# Fitting a minibinder to a bacterial thioredoxin domain

A phenylalanine on a surface loop is the landmark of this site, with other aromatic rings and several charged side chains around it. The target is a bacterial thioredoxin domain-containing protein, possibly just one domain of it, and the binder is a 65-residue, three-helix miniprotein. Every structure here is predicted, and every binding outcome is inferred from those predictions, with nothing measured.

Target sequence: MSAEIGSPAPEFTLRAIDGESVSLEALRGRKTLVVFIPFPFTDTCEGELCAIRDRLSELDRLDANVVVITTDTVFSNREWSTKNGFGFPVLSDFWPHGAVTAAFGTFDEKVGVANRSTYVLDAGGVVREIVATESRKIPREFDAYVAALAAIG

Starting binder: DREIYQRYLVESEPILRRIRASSSRREKRRLYRELLRLAIRYRAIYLRAQGGDEEAEELEREFLQ

Predicted complex (target, then binder):
């Protein structure tokens, strides 16, 4: 079953770049952006995450966590995050490959990566909005995150 | 399917090790591109195994120019 607006997000526990696990349970209590990324090291994905990095204080003022999920290894994620100085968790859904991404309903089985979708969760972990684009070539806009988080309250 | 992703993990390790050991921004940029190319190649192999030859070619054109 996939994540739908109004439903609890699928539970997950995934490895961050420091080797520590991050779970949905640990994120409850604040709003959360769960940002799925098709390919680390690409211009579109870097642009999206650099926008979040540069404006992270705006999300914090809206009482929101940010976590990023890729289907690449913890090791690739670490080098990518270090390259760009992201400063938020980048989690690996590499093995079992794409299992969490598929549980959210945003895994492209033909390509083996995530689609460009962000799930906006309230403090209870319920999906309140899905910010997505029509194509992996079209970036998600930061201001859509601000609007979605503000609408939760 | 697991075999394809396991091979990617194994082949990416030396590239990652070289990135970690490097103090050169130029060398690191080259190695980041190598890592991306490897990731794309293994996804294209996966697509072809699923009968998605056209999709694999499109992926390669988009990211491996």
């Amino acid at each position: 079953m996939s994540a739908e607006i109004g439903s609890p997000a699928p539970e997950f526990t995934l490895r961050a770049i420091d080797g520590e696990s991050v779970s949905l349970e640990a994120l409850r209590g604040r709003k959360t952006l769960v940002v799925f990324i098709p390919f680390p090291f690409t211009d579109t994905c870097e642009g999206e995450l650099c926008a979040i990095r540069d404006r992270l204080s705006e999300l914090d003022r809206l009482d929101a966590n940010v976590v990023v999920i890729t289907t690449d290894t913890v090791f690739s994620n670490r080098e990518w995050s270090t390259k760009n100085g992201f400063g938020f968790p980048v989690l690996s859904d590499f093995w079992p490959h794409g299992a969490v991404t598929a549980a959210f309903g945003t895994f492209d089985e033909k390509v083996g990566v995530a689609n460009r979708s962000t799930y906006v969760l309230d403090a209870g972990g319920v999906v309140r909005e899905i910010v997505a684009t029509e194509s992996r070539k079209i970036p998600r806009e930061f201001d859509a995150y601000v609007a979605a988080l503000a609408a939760i309250g | 399917d697991r075999e394809i992703y396991q091979r990617y993990l194994v082949e990416s390790e030396p590239i990652l090790r070289r990135i970690r050991a490097s103090s050169s921004r130029r060398e690191k940029r080259r190695l980041y591109r190598e890592l991306l190319r490897l990731a794309i190649r293994y996804r294209a192999i996966y697509l072809r195994a699923q009968g998605g030859d056209e999709e694999a070619e499109e992926l390669e054109r988009e990211f491996l120019q």

Each round makes one mutation in the current lead, the best design so far. Initially that is the starting binder, which cannot be placed reliably on the target.

## Round 1: G52R

With G52R, in a binder loop, predicted affinity falls. Arginine adds charge and restricts the backbone more than glycine, but neither version docks convincingly, so contacts cannot explain the loss.

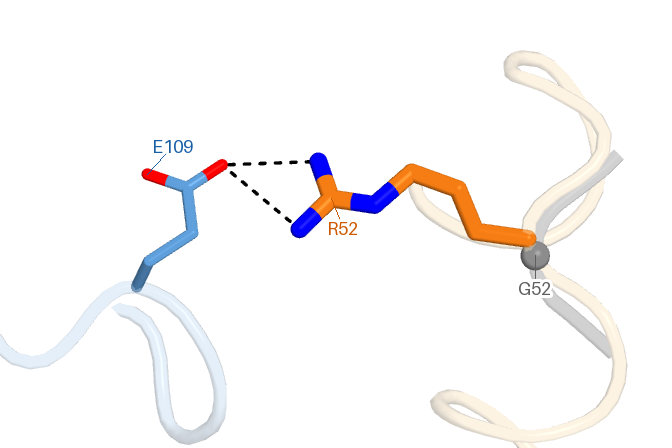
G52R near target Glu109, with the old binder laid onto the new pose (old side chain gray, new orange, target residues blue). Only one of the repeated predictions is pictured each time, with dashes for its possible hydrogen bonds; some don't hold up in repeat predictions, and the text doesn't count them.

## Round 2: L35A

L35A, in binder helix 2, brings a large predicted gain. The binder now takes a well-defined position, with Ala35 against target Phe41. Leucine probably crowds that ring, whereas a methyl group leaves room for the helix to approach. This becomes the current lead.

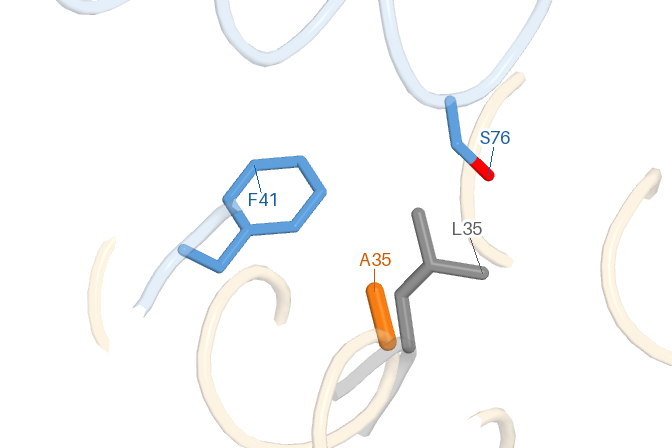
L35A with target Phe41 and Ser76.

## Round 3: E55D

Computed binding goes down with E55D, in binder helix 3. Both acids lie against target Lys110, so the contacts leave the difference unexplained. The shorter aspartate may simply place its charge less well. Glu55 stays.

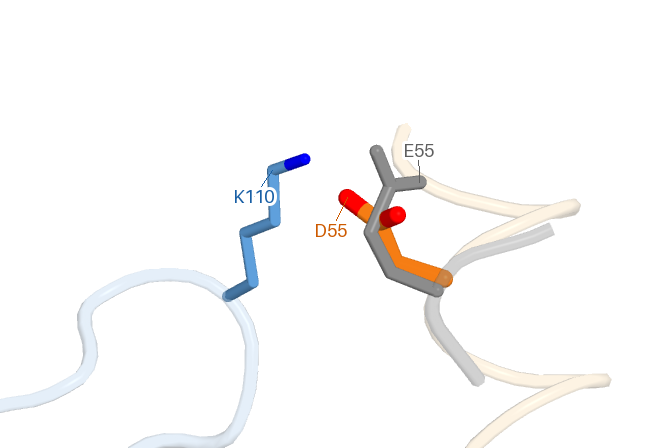
E55D beside target Lys110.

## Round 4: R43N

R43N, in binder helix 2, underperforms in silico. Arginine rests against target His97 and Gly112, hydrogen bonding to the histidine and to the glycine's backbone. Asparagine touches target Phe39 instead and seems too short to make those bonds, so Arg43 is kept.

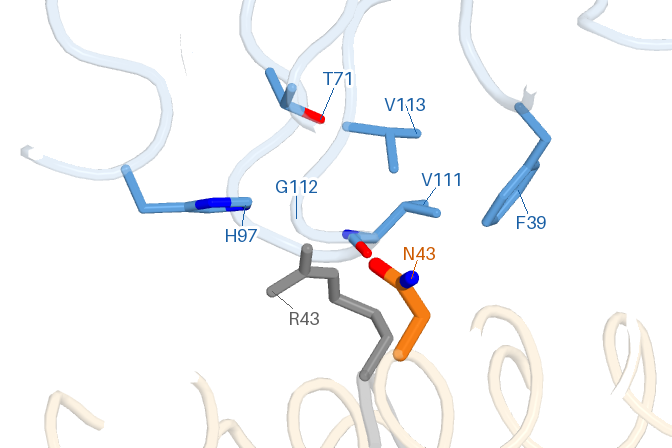
R43N among target Phe39, His97, Gly112 and their neighbors.

## Round 5: I19M

Predicted affinity falls sharply with I19M, in binder helix 1. Ile19 sits against target Glu79, while the methionine variant has no dependable placement. Both residues are hydrophobic, which suggests that isoleucine's compact, branched shape matters.

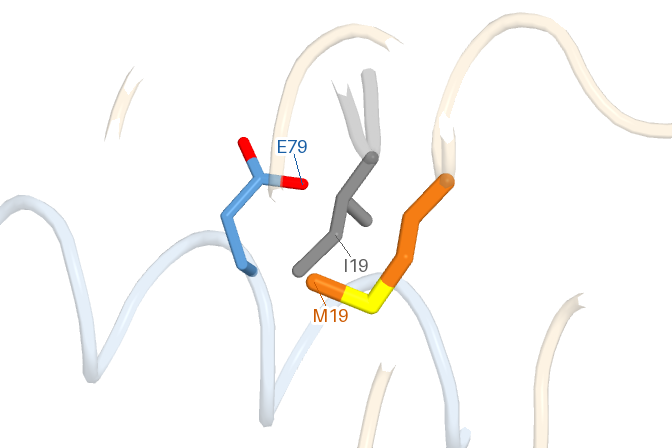
I19M next to target Glu79.

## Round 6: L16I

L16I, also in helix 1, is predicted to diminish binding greatly. Leu16 nestles against Phe75, Ser76 and Glu79 on a target helix, and with isoleucine the docking becomes uncertain. Since the two are isomers, the likely problem is shape, with the branch moved closer to the backbone.

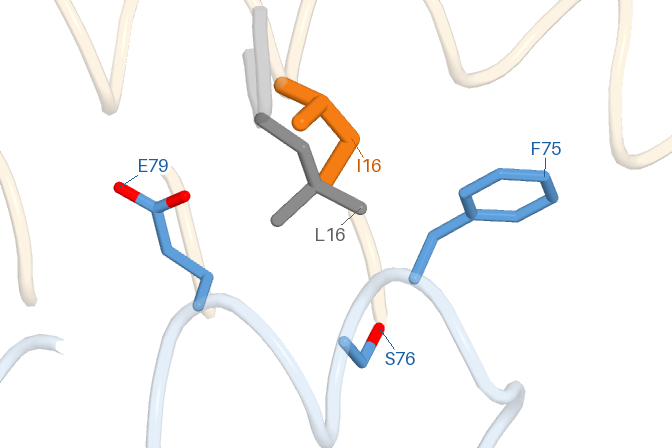
L16I facing target Phe75, Ser76 and Glu79.

## Round 7: K28I

K28I, in binder helix 2, outperforms the current lead in silico. Lys28 has no consistent partner, whereas Ile28 leans on target Lys83. The swap plausibly removes repulsion between the lysines and offers a nonpolar surface to the target lysine's hydrocarbon stem.

Binder Leu16 and Ile19 now reach target Phe41, and Ile19 gains a backbone hydrogen bond to Lys83. In exchange, binder Tyr32, Leu36 and Leu47 lose contact with target Lys83, Phe41 and Val111, respectively. The current lead now carries L35A and K28I.

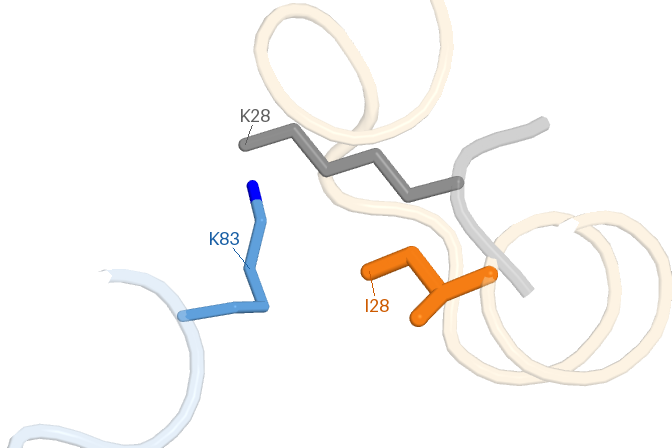
K28I alongside target Lys83.

## Round 8: I19D

I19D produces a large predicted loss. Binder Ile19 now touches target Phe41 and Lys83, and no credible complex emerges with aspartate. A short, charged side chain is probably a poor substitute for hydrocarbon fitted against an aromatic ring.

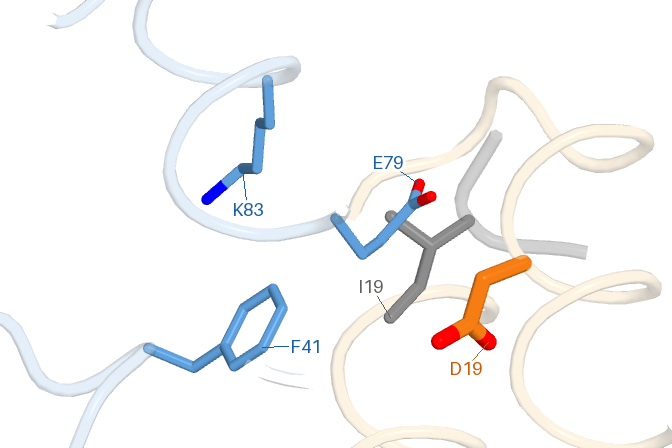
I19D with target Phe41, Glu79 and Lys83.

## Round 9: Y5E

With Y5E, early in binder helix 1, computed binding goes down steeply. Tyrosine lies against target Phe94, Trp95 and His97, while glutamate keeps Phe94 and Trp95 but loses the histidine. This aromatic loop likely prefers a broad ring to a carboxylate, which is costly to take out of water.

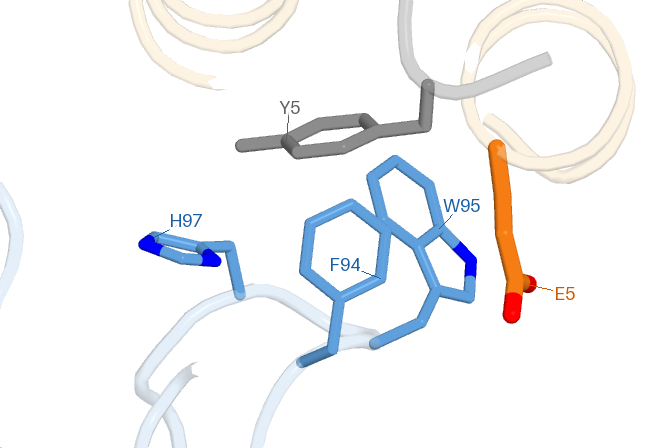
Y5E by target Phe94, Trp95 and His97.

## Round 10: I19E

I19E underperforms by a wide margin in silico. Where isoleucine meets target Phe41 and Lys83, glutamate leaves the binder without a clear position. Its extra length over aspartate brings no rescue, again suggesting a need for a particular nonpolar shape.

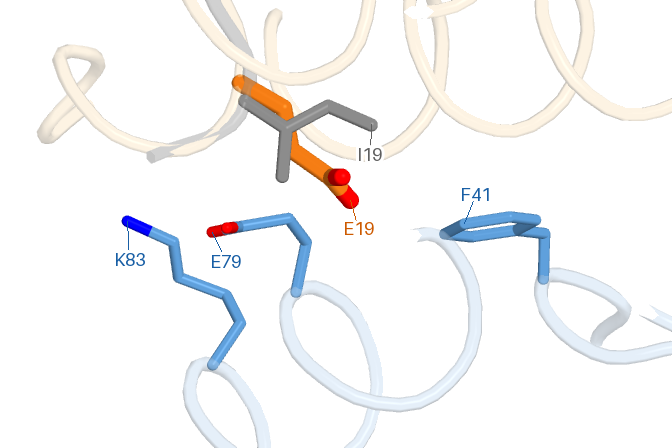
I19E laid onto the earlier design's pose, with target Phe41, Glu79 and Lys83.

## Round 11: Y32Q

Predicted affinity is about unchanged by Y32Q, in binder helix 2. Tyrosine contacts target Phe41 and Trp80 and hydrogen bonds to Asn84, while glutamine retains only Phe41. New contacts may compensate, as binder Leu9, Leu36 and Leu47 meet target Phe94, Phe41 and Val111, respectively. The current lead keeps Tyr32.

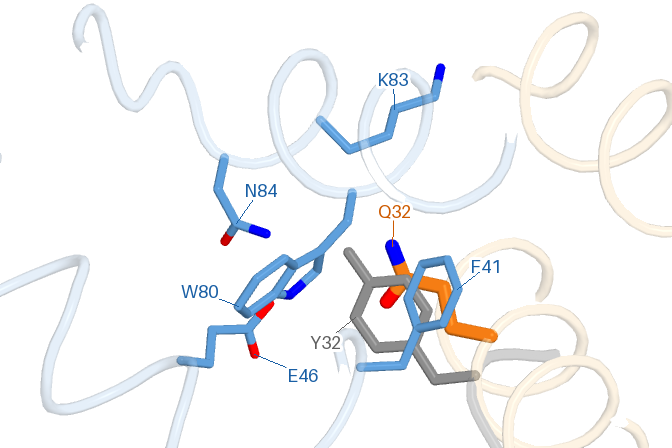
Y32Q amid target Phe41, Trp80, Asn84 and nearby residues.

## Round 12: Y32I

Y32I gives a severe predicted loss. The arrangement that holds binder Tyr32 against target Phe41 and Trp80 is no longer reliably modelled. Glutamine is tolerated, so losing the ring is an insufficient explanation. Isoleucine's branch next to the backbone may fit poorly, or the position may need a polar tip.

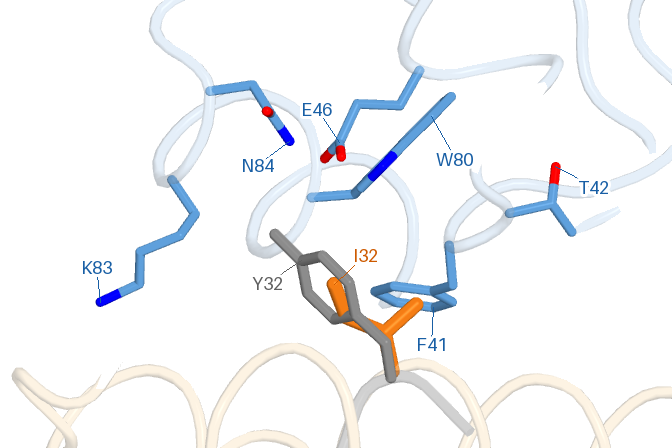
Y32I superimposed on the earlier design's pose, near target Phe41, Trp80 and Asn84.

## Round 13: L16P

Computed binding goes far down with L16P. Binder Leu16 spans target Phe41, Phe75, Ser76 and Glu79, and the proline variant finds no clear seat. Besides removing leucine's shape, proline cannot donate a backbone hydrogen bond and may distort helix 1.

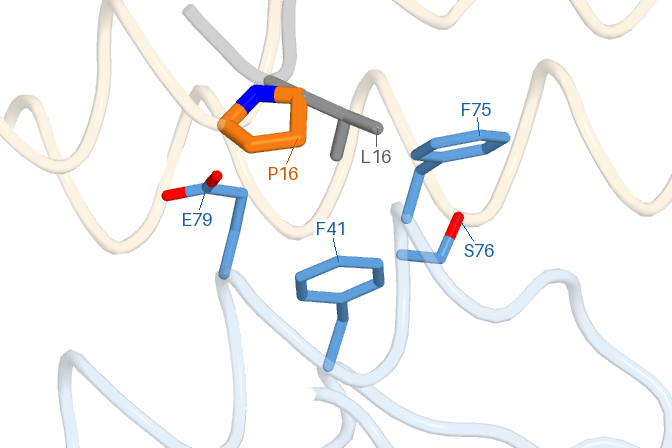
L16P laid onto the earlier design's pose, facing target Phe41, Phe75, Ser76 and Glu79.

## Round 14: R20L

R20L, in binder helix 1, is predicted to diminish binding heavily. Arg20 forms a salt bridge with target Glu79 and a backbone hydrogen bond to Lys83, despite the like charge of target Arg78 nearby. With leucine the placement is unreliable, suggesting that the salt bridge outweighs the repulsion.

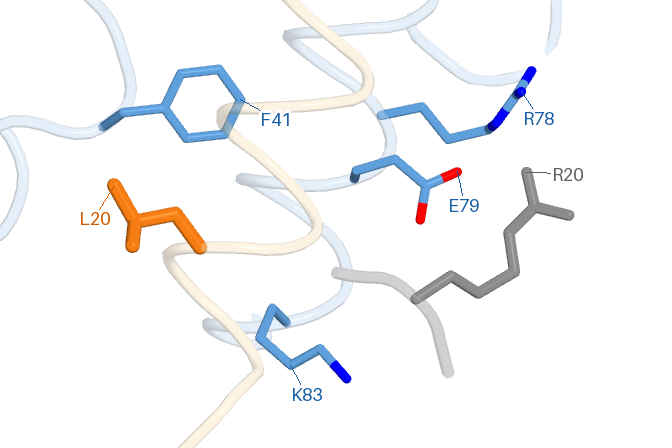
R20L overlaid on the earlier design's pose, with target Phe41, Arg78, Glu79 and Lys83.

## Round 15: R20D

When R20D reverses the charge, predicted affinity falls a long way. There is no trustworthy complex to inspect, but aspartate would put an acid near target Glu79, arginine's partner. Together with the leucine result, this points to a need for a long, positive side chain.

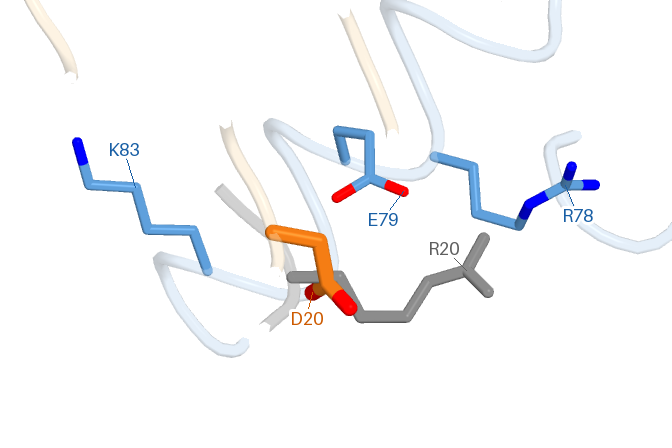
R20D near target Arg78, Glu79 and Lys83.

## Round 16: L16G

L16G underperforms drastically in silico. Glycine removes the side chain that covers target Phe41 and the adjacent helix, and the docking is again uncertain. It also favors helices less, though loss of leucine's particular fit better accounts for isoleucine, proline and glycine together.

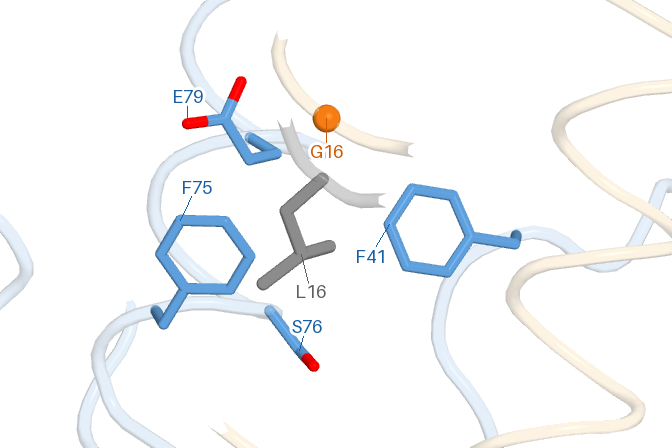
L16G opposite target Phe41, Phe75, Ser76 and Glu79.

## Round 17: G52R

G52R, this time on top of L35A and K28I, is predicted to boost binding greatly. Gly52 makes no lasting contact, whereas Arg52 forms a salt bridge with target Glu109. Binder Arg43 also rearranges, giving up target Phe39 and hydrogen bonds to the backbones of Thr71 and Gly112. It now touches Val111 and engages both the charge and the backbone of Glu109.

The same mutation is a predicted loss in round 1, so the arginine presumably helps only once the rest of the binder is seated. It joins the current lead.

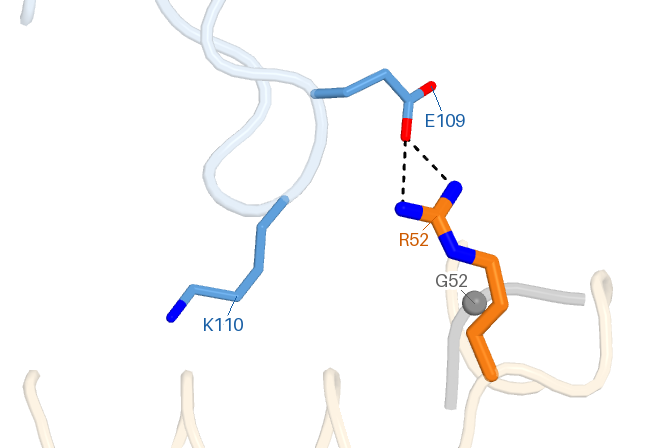
G52R with target Glu109 and Lys110.

## Round 18: I28D

Computed binding holds roughly steady with I28D. Like isoleucine, aspartate touches target Lys83, and it adds a salt bridge there and a contact with Phe41. Binder Tyr32 also gains a hydrogen bond to target Asp72. However, binder Leu16 loses target Phe75, while Ile19's packing and Arg20's backbone bond with Lys83 disappear. These changes may cancel out, and Ile28 stays.

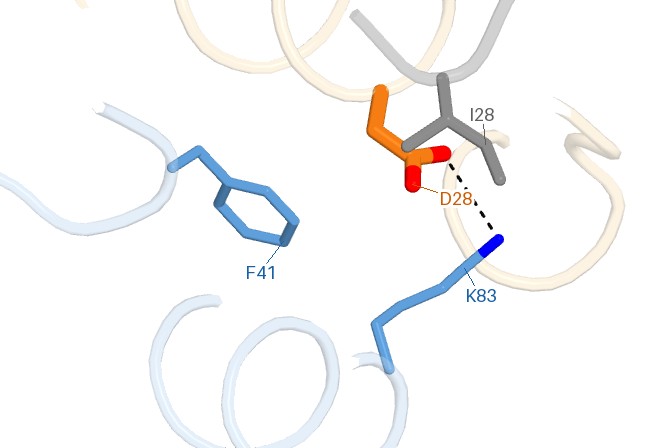
I28D beside target Phe41 and Lys83.

## Round 19: L47Y

L47Y, in binder helix 2, leads to a large predicted loss. Leucine rests on target Lys110, while tyrosine hydrogen bonds to the backbone of Glu109. Binder Arg43 and Leu59 lose target Val111, and Ile19 stops packing against Lys83. The bulkier ring probably shifts the fit, at a cost that new contacts from binder Asp1 to target Trp95 and binder Tyr32 to target Asp72 cannot repay.

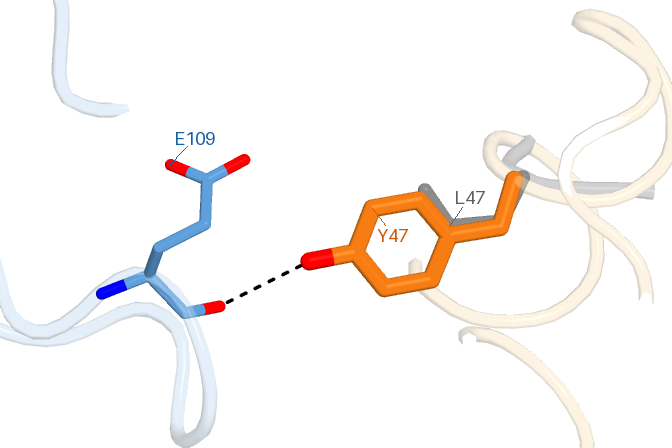
L47Y near target Glu109, with the old binder laid onto the new pose.

## The best design: K28I, L35A and G52R

The top-ranked variant carries these three mutations and far outperforms the start in silico, with a confidently predicted interface.

Final sequence: DREIYQRYLVESEPILRRIRASSSRREIRRLYREALRLAIRYRAIYLRAQGRDEEAEELEREFLQ

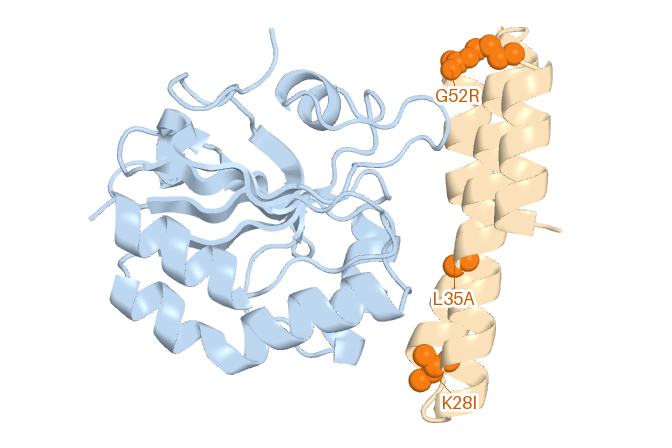
The whole final complex, with the target pale blue, the binder pale orange and side chains that differ from the start as orange spheres.

## What this target wants from a binder

The predictions favor a close nonpolar fit around target Phe41, with a small alanine at binder position 35, leucine at 16 and isoleucine at 19. They also favor tyrosine at position 5, against target Phe94, Trp95 and His97. In the final model, binder Leu36, Ile40 and Phe63 cover target Phe39, though no round tests them.

Around that core, the predictions favor long, complementary charges: binder Arg20 for target Glu79, Arg43 and Arg52 for target Glu109, and Glu55 near target Lys110. There is more freedom at binder position 28, where isoleucine and aspartate do about equally well beside target Lys83, and at 32, which accepts tyrosine or glutamine.

The models argue against leucine at 35, lysine at 28, acids at 5, 19 or 20, isoleucine at 32 and tyrosine at 47. They also disfavor shortening Arg20, Arg43 or Glu55, and putting proline or glycine at 16. Even conservative swaps deserve caution near target Phe41, where L16I and I19M both bring large predicted losses.